Engineer: The target is an HTH marR-type domain-containing protein, and the site is a mostly helical surface where greasy side chains lie among charged ones. How does a binder cover the first kind without leaving the second buried and unpaired? The starting point is a minibinder of 80 residues.

Target sequence: MSLTSAATLATLARTGPRRITDLAAVEGVTQPAMTALVRVMEESGLVERRGDPSDKRVTLVCLTEAGASYVRTRHQAGVHAFERLIGELTGDEVEALAAALPALKHLADLENQDRERPKQ

Starting binder sequence: SEIERLERELIRFAAATILALPGNLSDDELEIQMSDQEDFVDKLEELEEEEESEEIREIKSIAESLLSLMRSARRRRRRR

Here is the predicted structure of the unmutated complex.
């Protein structure tokens, strides 16, 4: 499975059903390219197309149960791989990461304030 | 304990955020870690509704800050 296909499935898992035009924009590919990817994933049983109840001209791409299972399995494997790397750190290194949490919180606050600050 | 488990997850997210800020996670790793952080915040909201806990509120506040930084890192990648 290509990285773009895996990313598209992850997007669907996060946001729910989406139009092909929206998926193409999110993934930075053309609409014909995304249409081809969706067809391949549909043939593999990972997604299906449904009509939008509010607009019959709109087609939404939805995860199947198999697609949702694939995303969960890949997600857990990636989380476990990173967790194993964290487990290789020394106790002092783990404490250093824990001690960084207030600084990261402060950095997030500063970034938000900068975006919202009126210009003087 | 449950609090200790939640705190260990914050440490993992701190590491992911530190790697993400200068662009040292692959696109795939970034998406996995952000999705995991979003699920974690959702779980903390559920726990908060079930019981009042100052520890859970504090953990959620930090988790939301880390997620904010991860979203910022993702926005910078989109512009490449």
């Amino acid at each position: 499975m290509s990285l773009t296909s895996a990313a598209t499935l992850a997007t669907l898992a996060r946001t729910g059903p989406r139009r092909i035009t929206d998926l193409a924009a999110v993934e930075g590919v053309t609409q014909p390219a995304m249409t081809a990817l969706v067809r391949v994933m549909e043939e593999s049983g990972l997604v299906e197309r449904r009509g939008d109840p509010s607009d019959k001209r709109v087609t939404l791409v939805c995860l199947t149960e198999a697609g949702a299972s694939y995303v969960r399995t890949r997600h857990q494997a990636g989380v476990h791989a990173f967790e194993r790397l964290i487990g290789e750190l020394t106790g002092d290194e783990v404490e250093a990461l824990a001690a960084a949490l207030p600084a990261l919180k402060h950095l997030a606050d500063l970034e938000n304030q900068d975006r919202e600050r009126p210009k003087q | 304990s449950e609090i200790e488990r939640l705190e260990r997850e914050l440490i993992r997210f701190a590491a992911a955020t530190i790697l993400a800020l200068p662009g040292n996670l692959s696109d795939d790793e970034l998406e996995i870690q952000m999705s995991d952080q979003e699920d974690f915040v959702d779980k903390l909201e559920e726990l908060e509704e079930e019981e009042e806990s100052e520890e859970i509120r504090e953990i959620k506040s930090i988790a939301e800050s880390l997620l904010s930084l991860m979203r910022s890192a993702r926005r910078r990648r989109r512009r490449r």

Analyst: The binder's first helix lies against the target's F82 and the nonpolar patch around L97, L101 and L104. Its second runs past the target's R74, H75 and G78, and its third follows the stretch from L101 to R115. Every structure and outcome here is computed, with no experiment to confirm it.

Engineer: What does F13→R do in the binder's first helix?

Analyst: It ranks worse than the starting design. Neither side chain keeps a steady contact with the target, and new polar links appear elsewhere, so the contacts don't explain the decline. Phenylalanine may help support the binder's own fold.

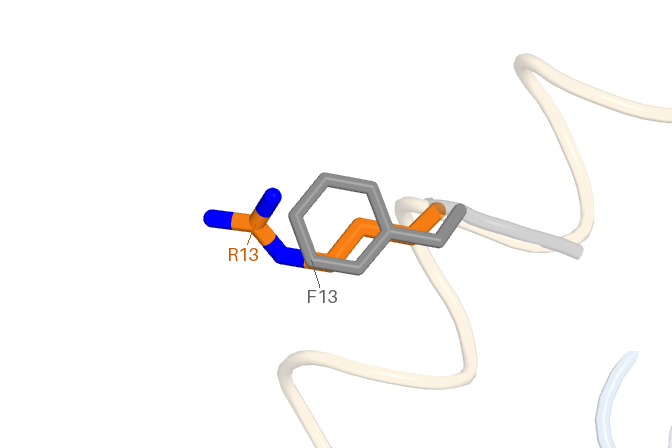
F13→R, with no target residue near enough to draw; close-ups show the old side chain in gray, the new in orange and target residues in blue. The close-ups each come from a single predicted structure, whose polar contacts are dashed; the text counts only contacts that most of the models share.

Engineer: And I11→L, in the same helix?

Analyst: That mutation is predicted to diminish binding. Isoleucine rests against the target's V94, L97 and A98, whereas leucine no longer reaches V94. The two are equally large and similarly greasy, so the position of the branch probably decides the fit.

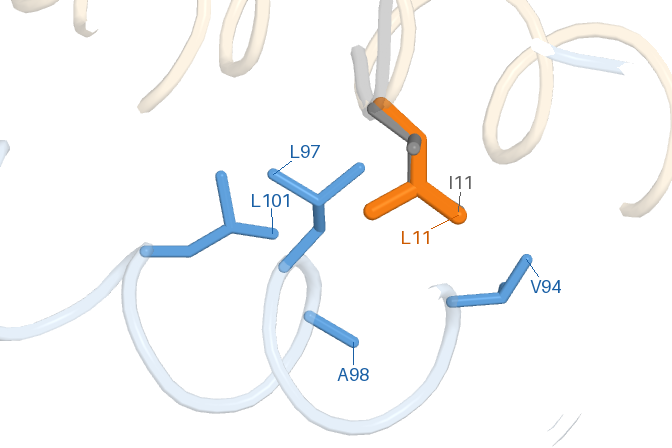
I11→L beside the target's V94, L97, A98 and L101.

Engineer: How does E31→V fare in the second helix?

Analyst: It comes out ahead in the prediction and becomes the best design so far. Glutamate has no stable partner on the target, while valine settles against the target's A6 and A7. Those alanines offer a nonpolar surface that plausibly suits a compact hydrocarbon better than a charge. The binder's R78 also picks up a salt bridge to the target's E27 and a hydrogen bond to its backbone, which may contribute.

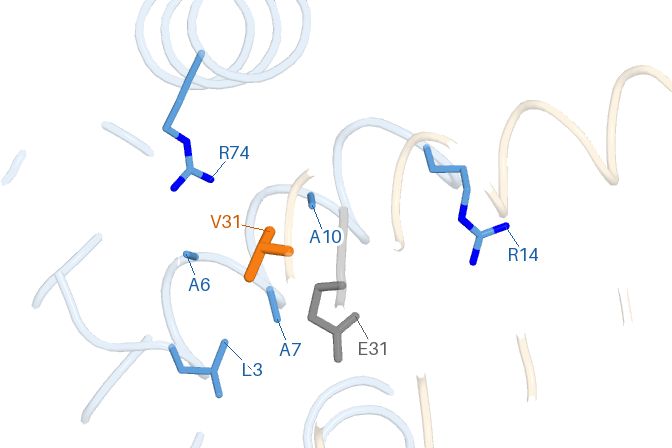
E31→V with the target's L3, A6, A7, A10, R14 and R74.

Engineer: With V31 in place, what about R74→Y in the binder's third helix?

Analyst: The prediction is a large boost to binding, and the best design so far now carries both V31 and Y74. Arginine lies against the target's L3 and forms a salt bridge with E27. Tyrosine keeps L3, adds the target's A7 and hydrogen-bonds to E27. Its ring seems to cover the nonpolar surface while its hydroxyl satisfies the acid, and the gain comes even though the binder's R78 also loses its salt bridge to E27.

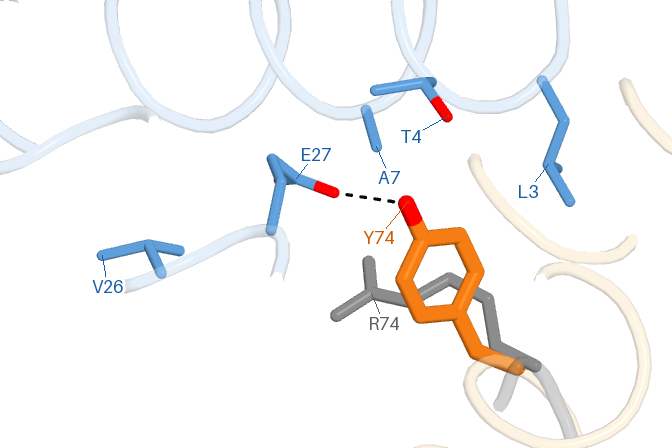
R74→Y with the target's L3, T4, A7, V26 and E27.

Engineer: On that background, what happens with I32→T in the second helix?

Analyst: It ranks worse. Isoleucine sits against the target's R74, H75 and G78, and threonine retains only H75 and G78. A shorter, more polar side chain probably covers this stretch less well, including the hydrocarbon stem of the arginine.

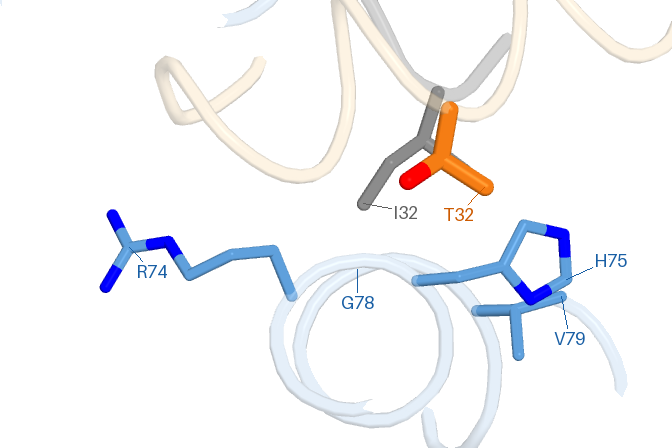
I32→T against the target's R74, H75, G78 and V79.

Engineer: And an aromatic ring there, I32→F?

Analyst: That ranks about level, so I32 stays. Phenylalanine keeps the target's R74 and H75 and trades G78 for A10 and V71, while the binder's Q33 and D36 slip off the target's F82 and V79, respectively. The position appears to need nonpolar bulk but to allow more than one shape.

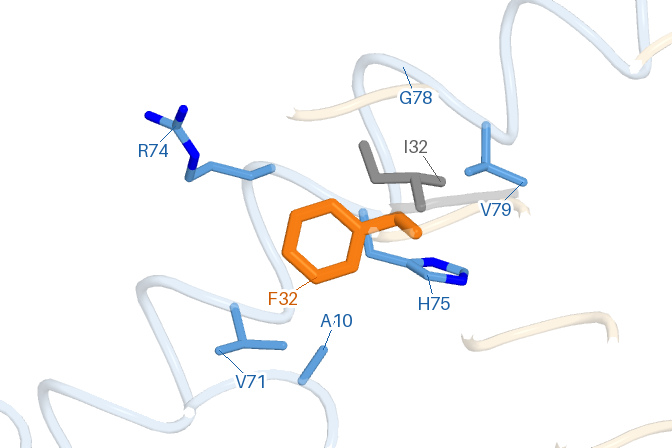
I32→F among the target's A10, V71, R74, H75, G78 and V79.

Engineer: What does A14→N do in the first helix?

Analyst: It comes out behind the best design so far in the prediction. Alanine only grazes the target's L97, L101 and L104. Asparagine presses against L101 and hydrogen-bonds to the backbone of L97, but that bond may not repay the cost of stripping water from an amide among leucines.

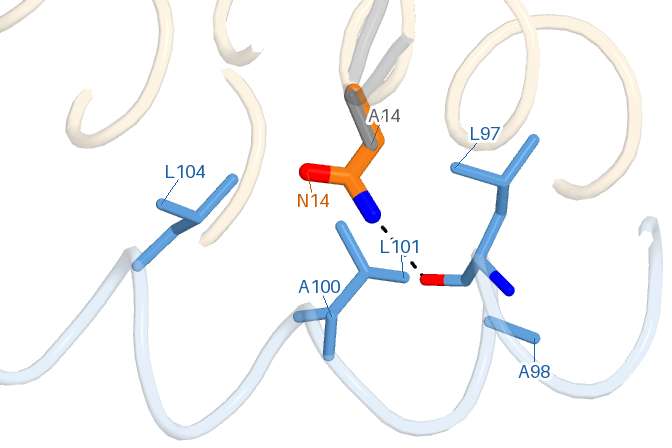
A14→N near the target's L97, A98, A100, L101 and L104.

Engineer: What about exchanging one base for another with R12→K?

Analyst: Predicted binding is essentially unchanged, and R12 is retained. Both side chains lie along the target's F82 and E83 and form a salt bridge with E83. Either seems able to supply a hydrocarbon stem for the ring and a positive tip for the acid.

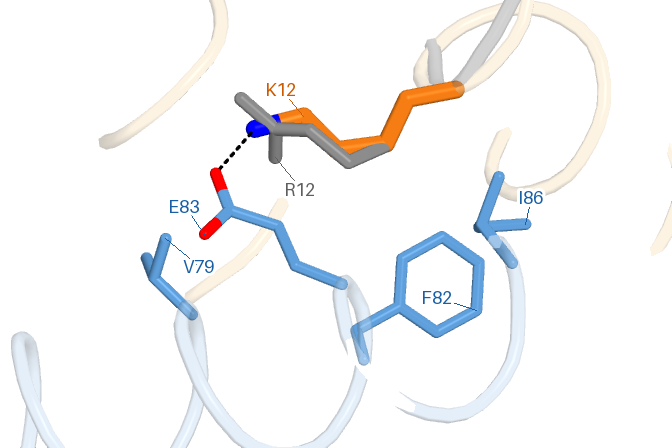
R12→K with the target's V79, F82, E83 and I86.

Engineer: How does A16→L fare, a turn further along?

Analyst: This design ranks worse. Leucine touches the target's F82 just as alanine does and finds no new partner, while the binder's Q33 leaves that ring and hydrogen-bonds to the backbone of the target's G78. The extra bulk may crowd an already occupied space.

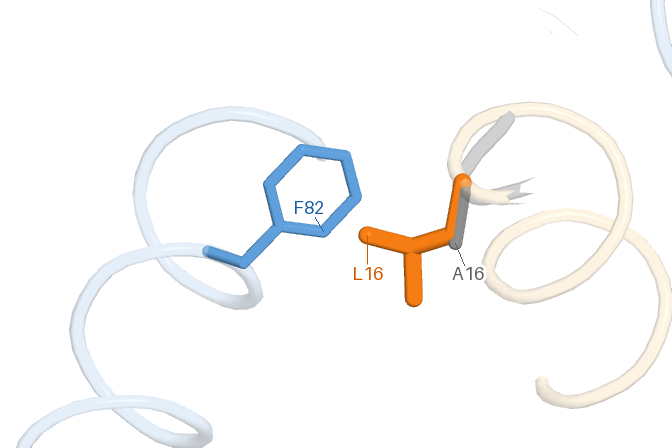
A16→L next to the target's F82.

Engineer: And S35→P, in the second helix?

Analyst: It is predicted to diminish binding sharply. Serine only brushes the target's A10 and H75, and proline likewise skims A10 and R14. Proline lacks the backbone NH that a helix needs, so it probably distorts this one. That would fit the binder's Q33 losing the target's F82 and its D36 losing V79.

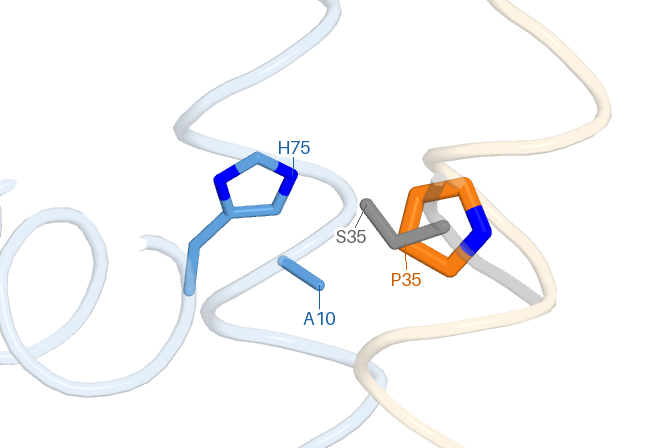
S35→P near the target's A10 and H75.

Engineer: What comes of A15→V in the first helix?

Analyst: The prediction puts it behind. Alanine nestles against the target's F82 and L97. Valine keeps both and adds I86, but the binder's I11 loses the target's V94. A larger side chain here may prop the helix away from its other partners.

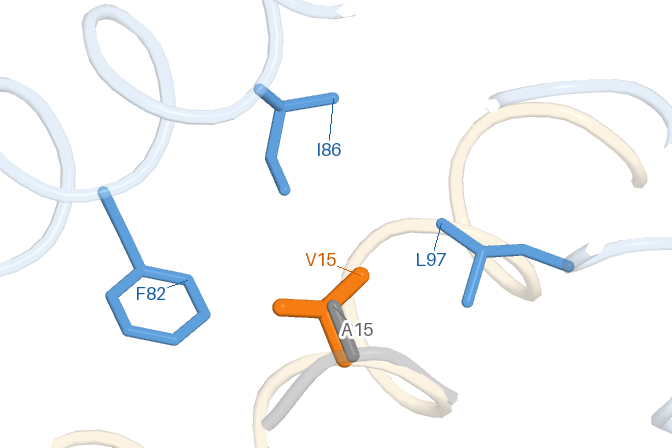
A15→V with the target's F82, I86 and L97.

Engineer: And L19→A, further down that helix?

Analyst: Binding is predicted to diminish. Leucine leans on the target's F82, whereas alanine has no lasting contact with the target. This position apparently needs a longer nonpolar side chain to reach the ring.

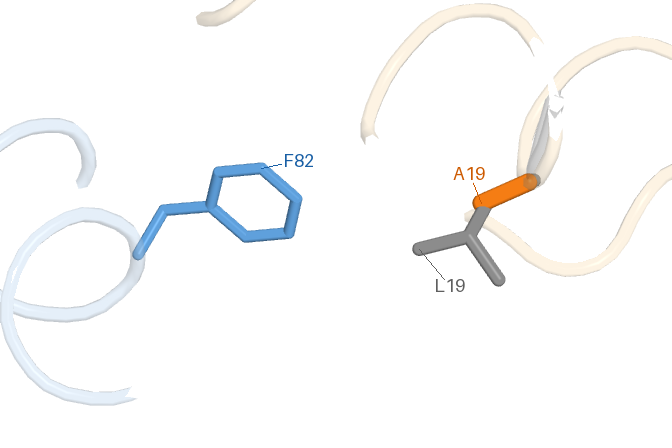
L19→A beside the target's F82.

Engineer: How does D36→M do in the second helix?

Analyst: It ranks worse than the best design so far. Aspartate touches the target's H75 and V79, and methionine keeps only V79. A short polar group may be the better neighbor for histidine, though contacts also shift elsewhere and blur the cause.

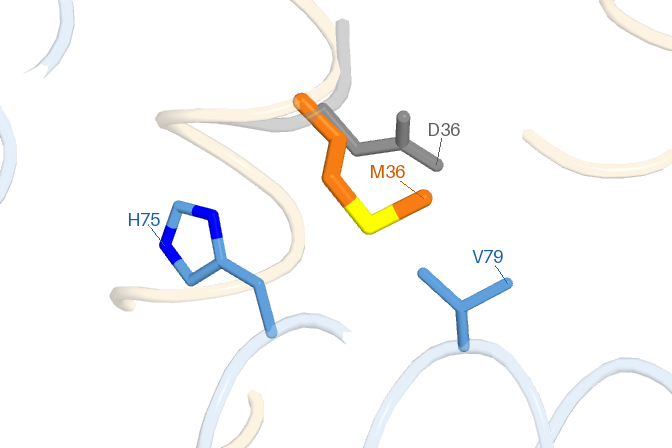
D36→M with the target's H75 and V79.

Engineer: Back in the first helix, what about A16→R?

Analyst: That comes out far behind in the prediction. Arginine still touches the target's F82, but the binder's I32, Q33 and D36 lose the target's G78, F82 and V79, respectively. Together with the leucine result, this suggests that bulk at position 16 disturbs how the second helix sits, and a charge may add to the cost.

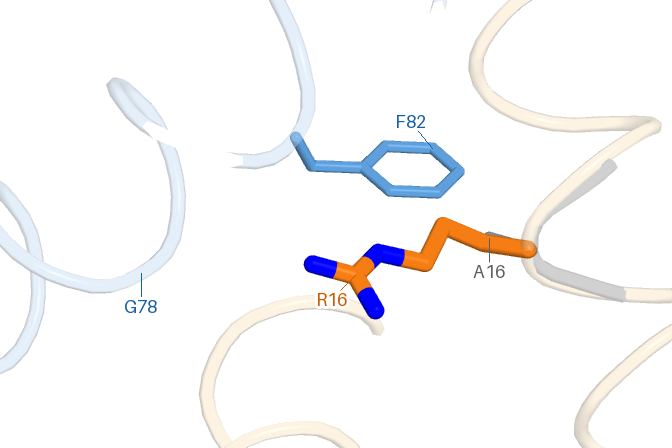
A16→R near the target's G78 and F82.

Engineer: What does Q33→L do in the second helix?

Analyst: It ranks worse. Glutamine and leucine both lie against the target's F82, and the contacts offer no clear explanation. Being next to an aromatic ring does not guarantee that a greasier residue will be favored.

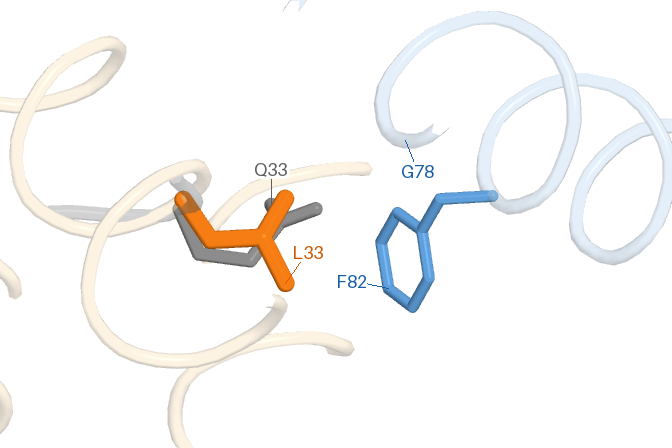
Q33→L with the target's G78 and F82.

Engineer: And shortening the side chain with R12→A?

Analyst: This is predicted to diminish binding greatly. Alanine gives up the salt bridge to the target's E83 and makes only glancing contact with F82 and I86. The binder's I32 and D36 also lose the target's G78 and V79, respectively. Since lysine is tolerated, length and positive charge seem to be what matter, though these mutations don't separate the two.

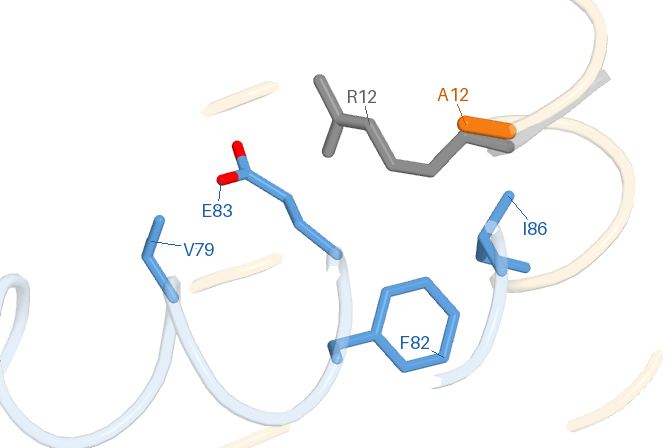
R12→A with the target's V79, F82, E83 and I86.

Engineer: What happens with V31→L in the second helix?

Analyst: It ranks far worse. Leucine keeps valine's contacts with the target's A6 and A7 and extends to L3, so contacts alone don't account for the drop. One possibility is that it crowds the binder's Y74, which also lies on the target's L3 and A7. With valine ahead of both glutamate and leucine, the spot seems to suit something compact as well as nonpolar.

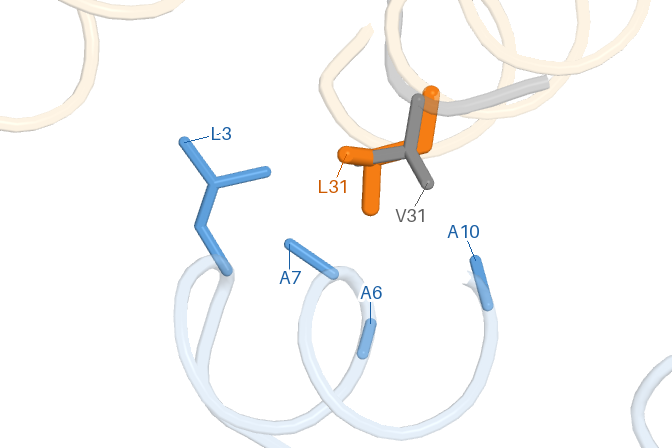
V31→L against the target's L3, A6, A7 and A10.

Engineer: How does A15→K fare in the first helix?

Analyst: The prediction places it far behind. Unlike alanine, lysine misses the target's F82. It keeps L97, reaches I86 and L89, and hydrogen-bonds to the backbone of I86, while the binder's R12 stops lying against the target's F82 and E83. As with valine, added size probably unsettles the helix, and here a charge also enters greasy surroundings.

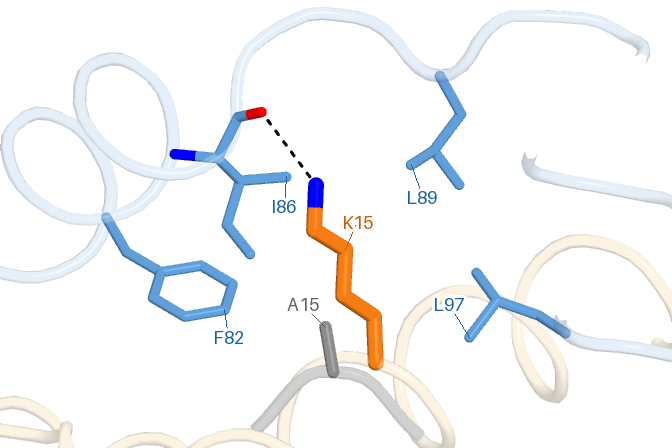
A15→K among the target's F82, I86, L89 and L97.

Engineer: And I18→V, in the same helix?

Analyst: It is predicted to diminish binding. Isoleucine sits firmly against the target's L104, while valine, one carbon shorter, hardly reaches it. The lost nonpolar contact is the likely cause.

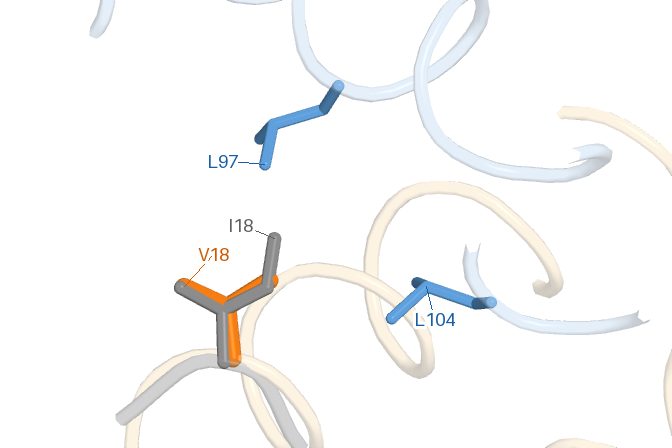
I18→V near the target's L97 and L104.

Engineer: Which design is best overall?

Analyst: The one carrying E31→V + R74→Y. It ranks far better than the starting design, and its interface is predicted with confidence.

Final binder sequence: SEIERLERELIRFAAATILALPGNLSDDELVIQMSDQEDFVDKLEELEEEEESEEIREIKSIAESLLSLMRSAYRRRRRR

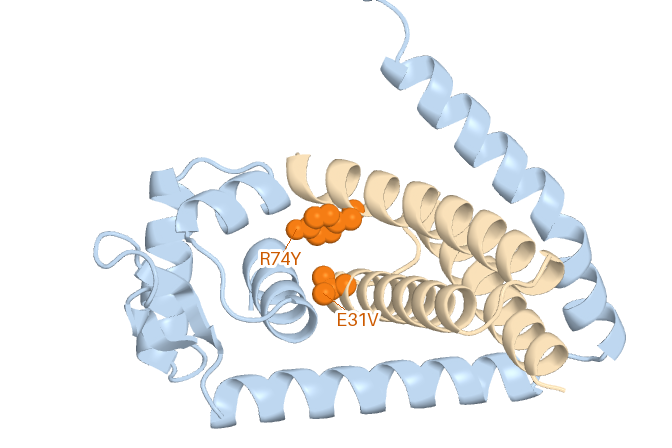
The whole final complex, with the target in pale blue, the binder in pale orange and side chains that differ from the start as orange spheres.

Engineer: So what does this target want from a binder?

Analyst: The predictions favor closely fitted nonpolar side chains, with polar tips where the target presents an acid. Near the target's L3, A6 and A7, that means a compact valine at binder position 31 and a tyrosine at 74 that also hydrogen-bonds to the target's E27. Around the target's F82, they favor a long basic residue at binder position 12 to pair with E83, alanines at 15 and 16, leucine at 19 and glutamine at 33.

The target's patch from V94 to L104 is best served by isoleucines at binder positions 11 and 18 and alanine at 14. Beside the target's H75, binder position 32 takes isoleucine or phenylalanine, and 36 prefers aspartate to methionine. The binder's L10, I62, L66 and L69 also cover target leucines, though no mutation tests them.

The predictions argue against enlarging the binder's A15, A16 or V31, shortening its R12, I18, L19 or I32, putting polar groups into the greasy patch, placing proline in the second helix, or swapping F13 for arginine. An added contact is no assurance of better predicted binding, especially when neighboring residues lose theirs.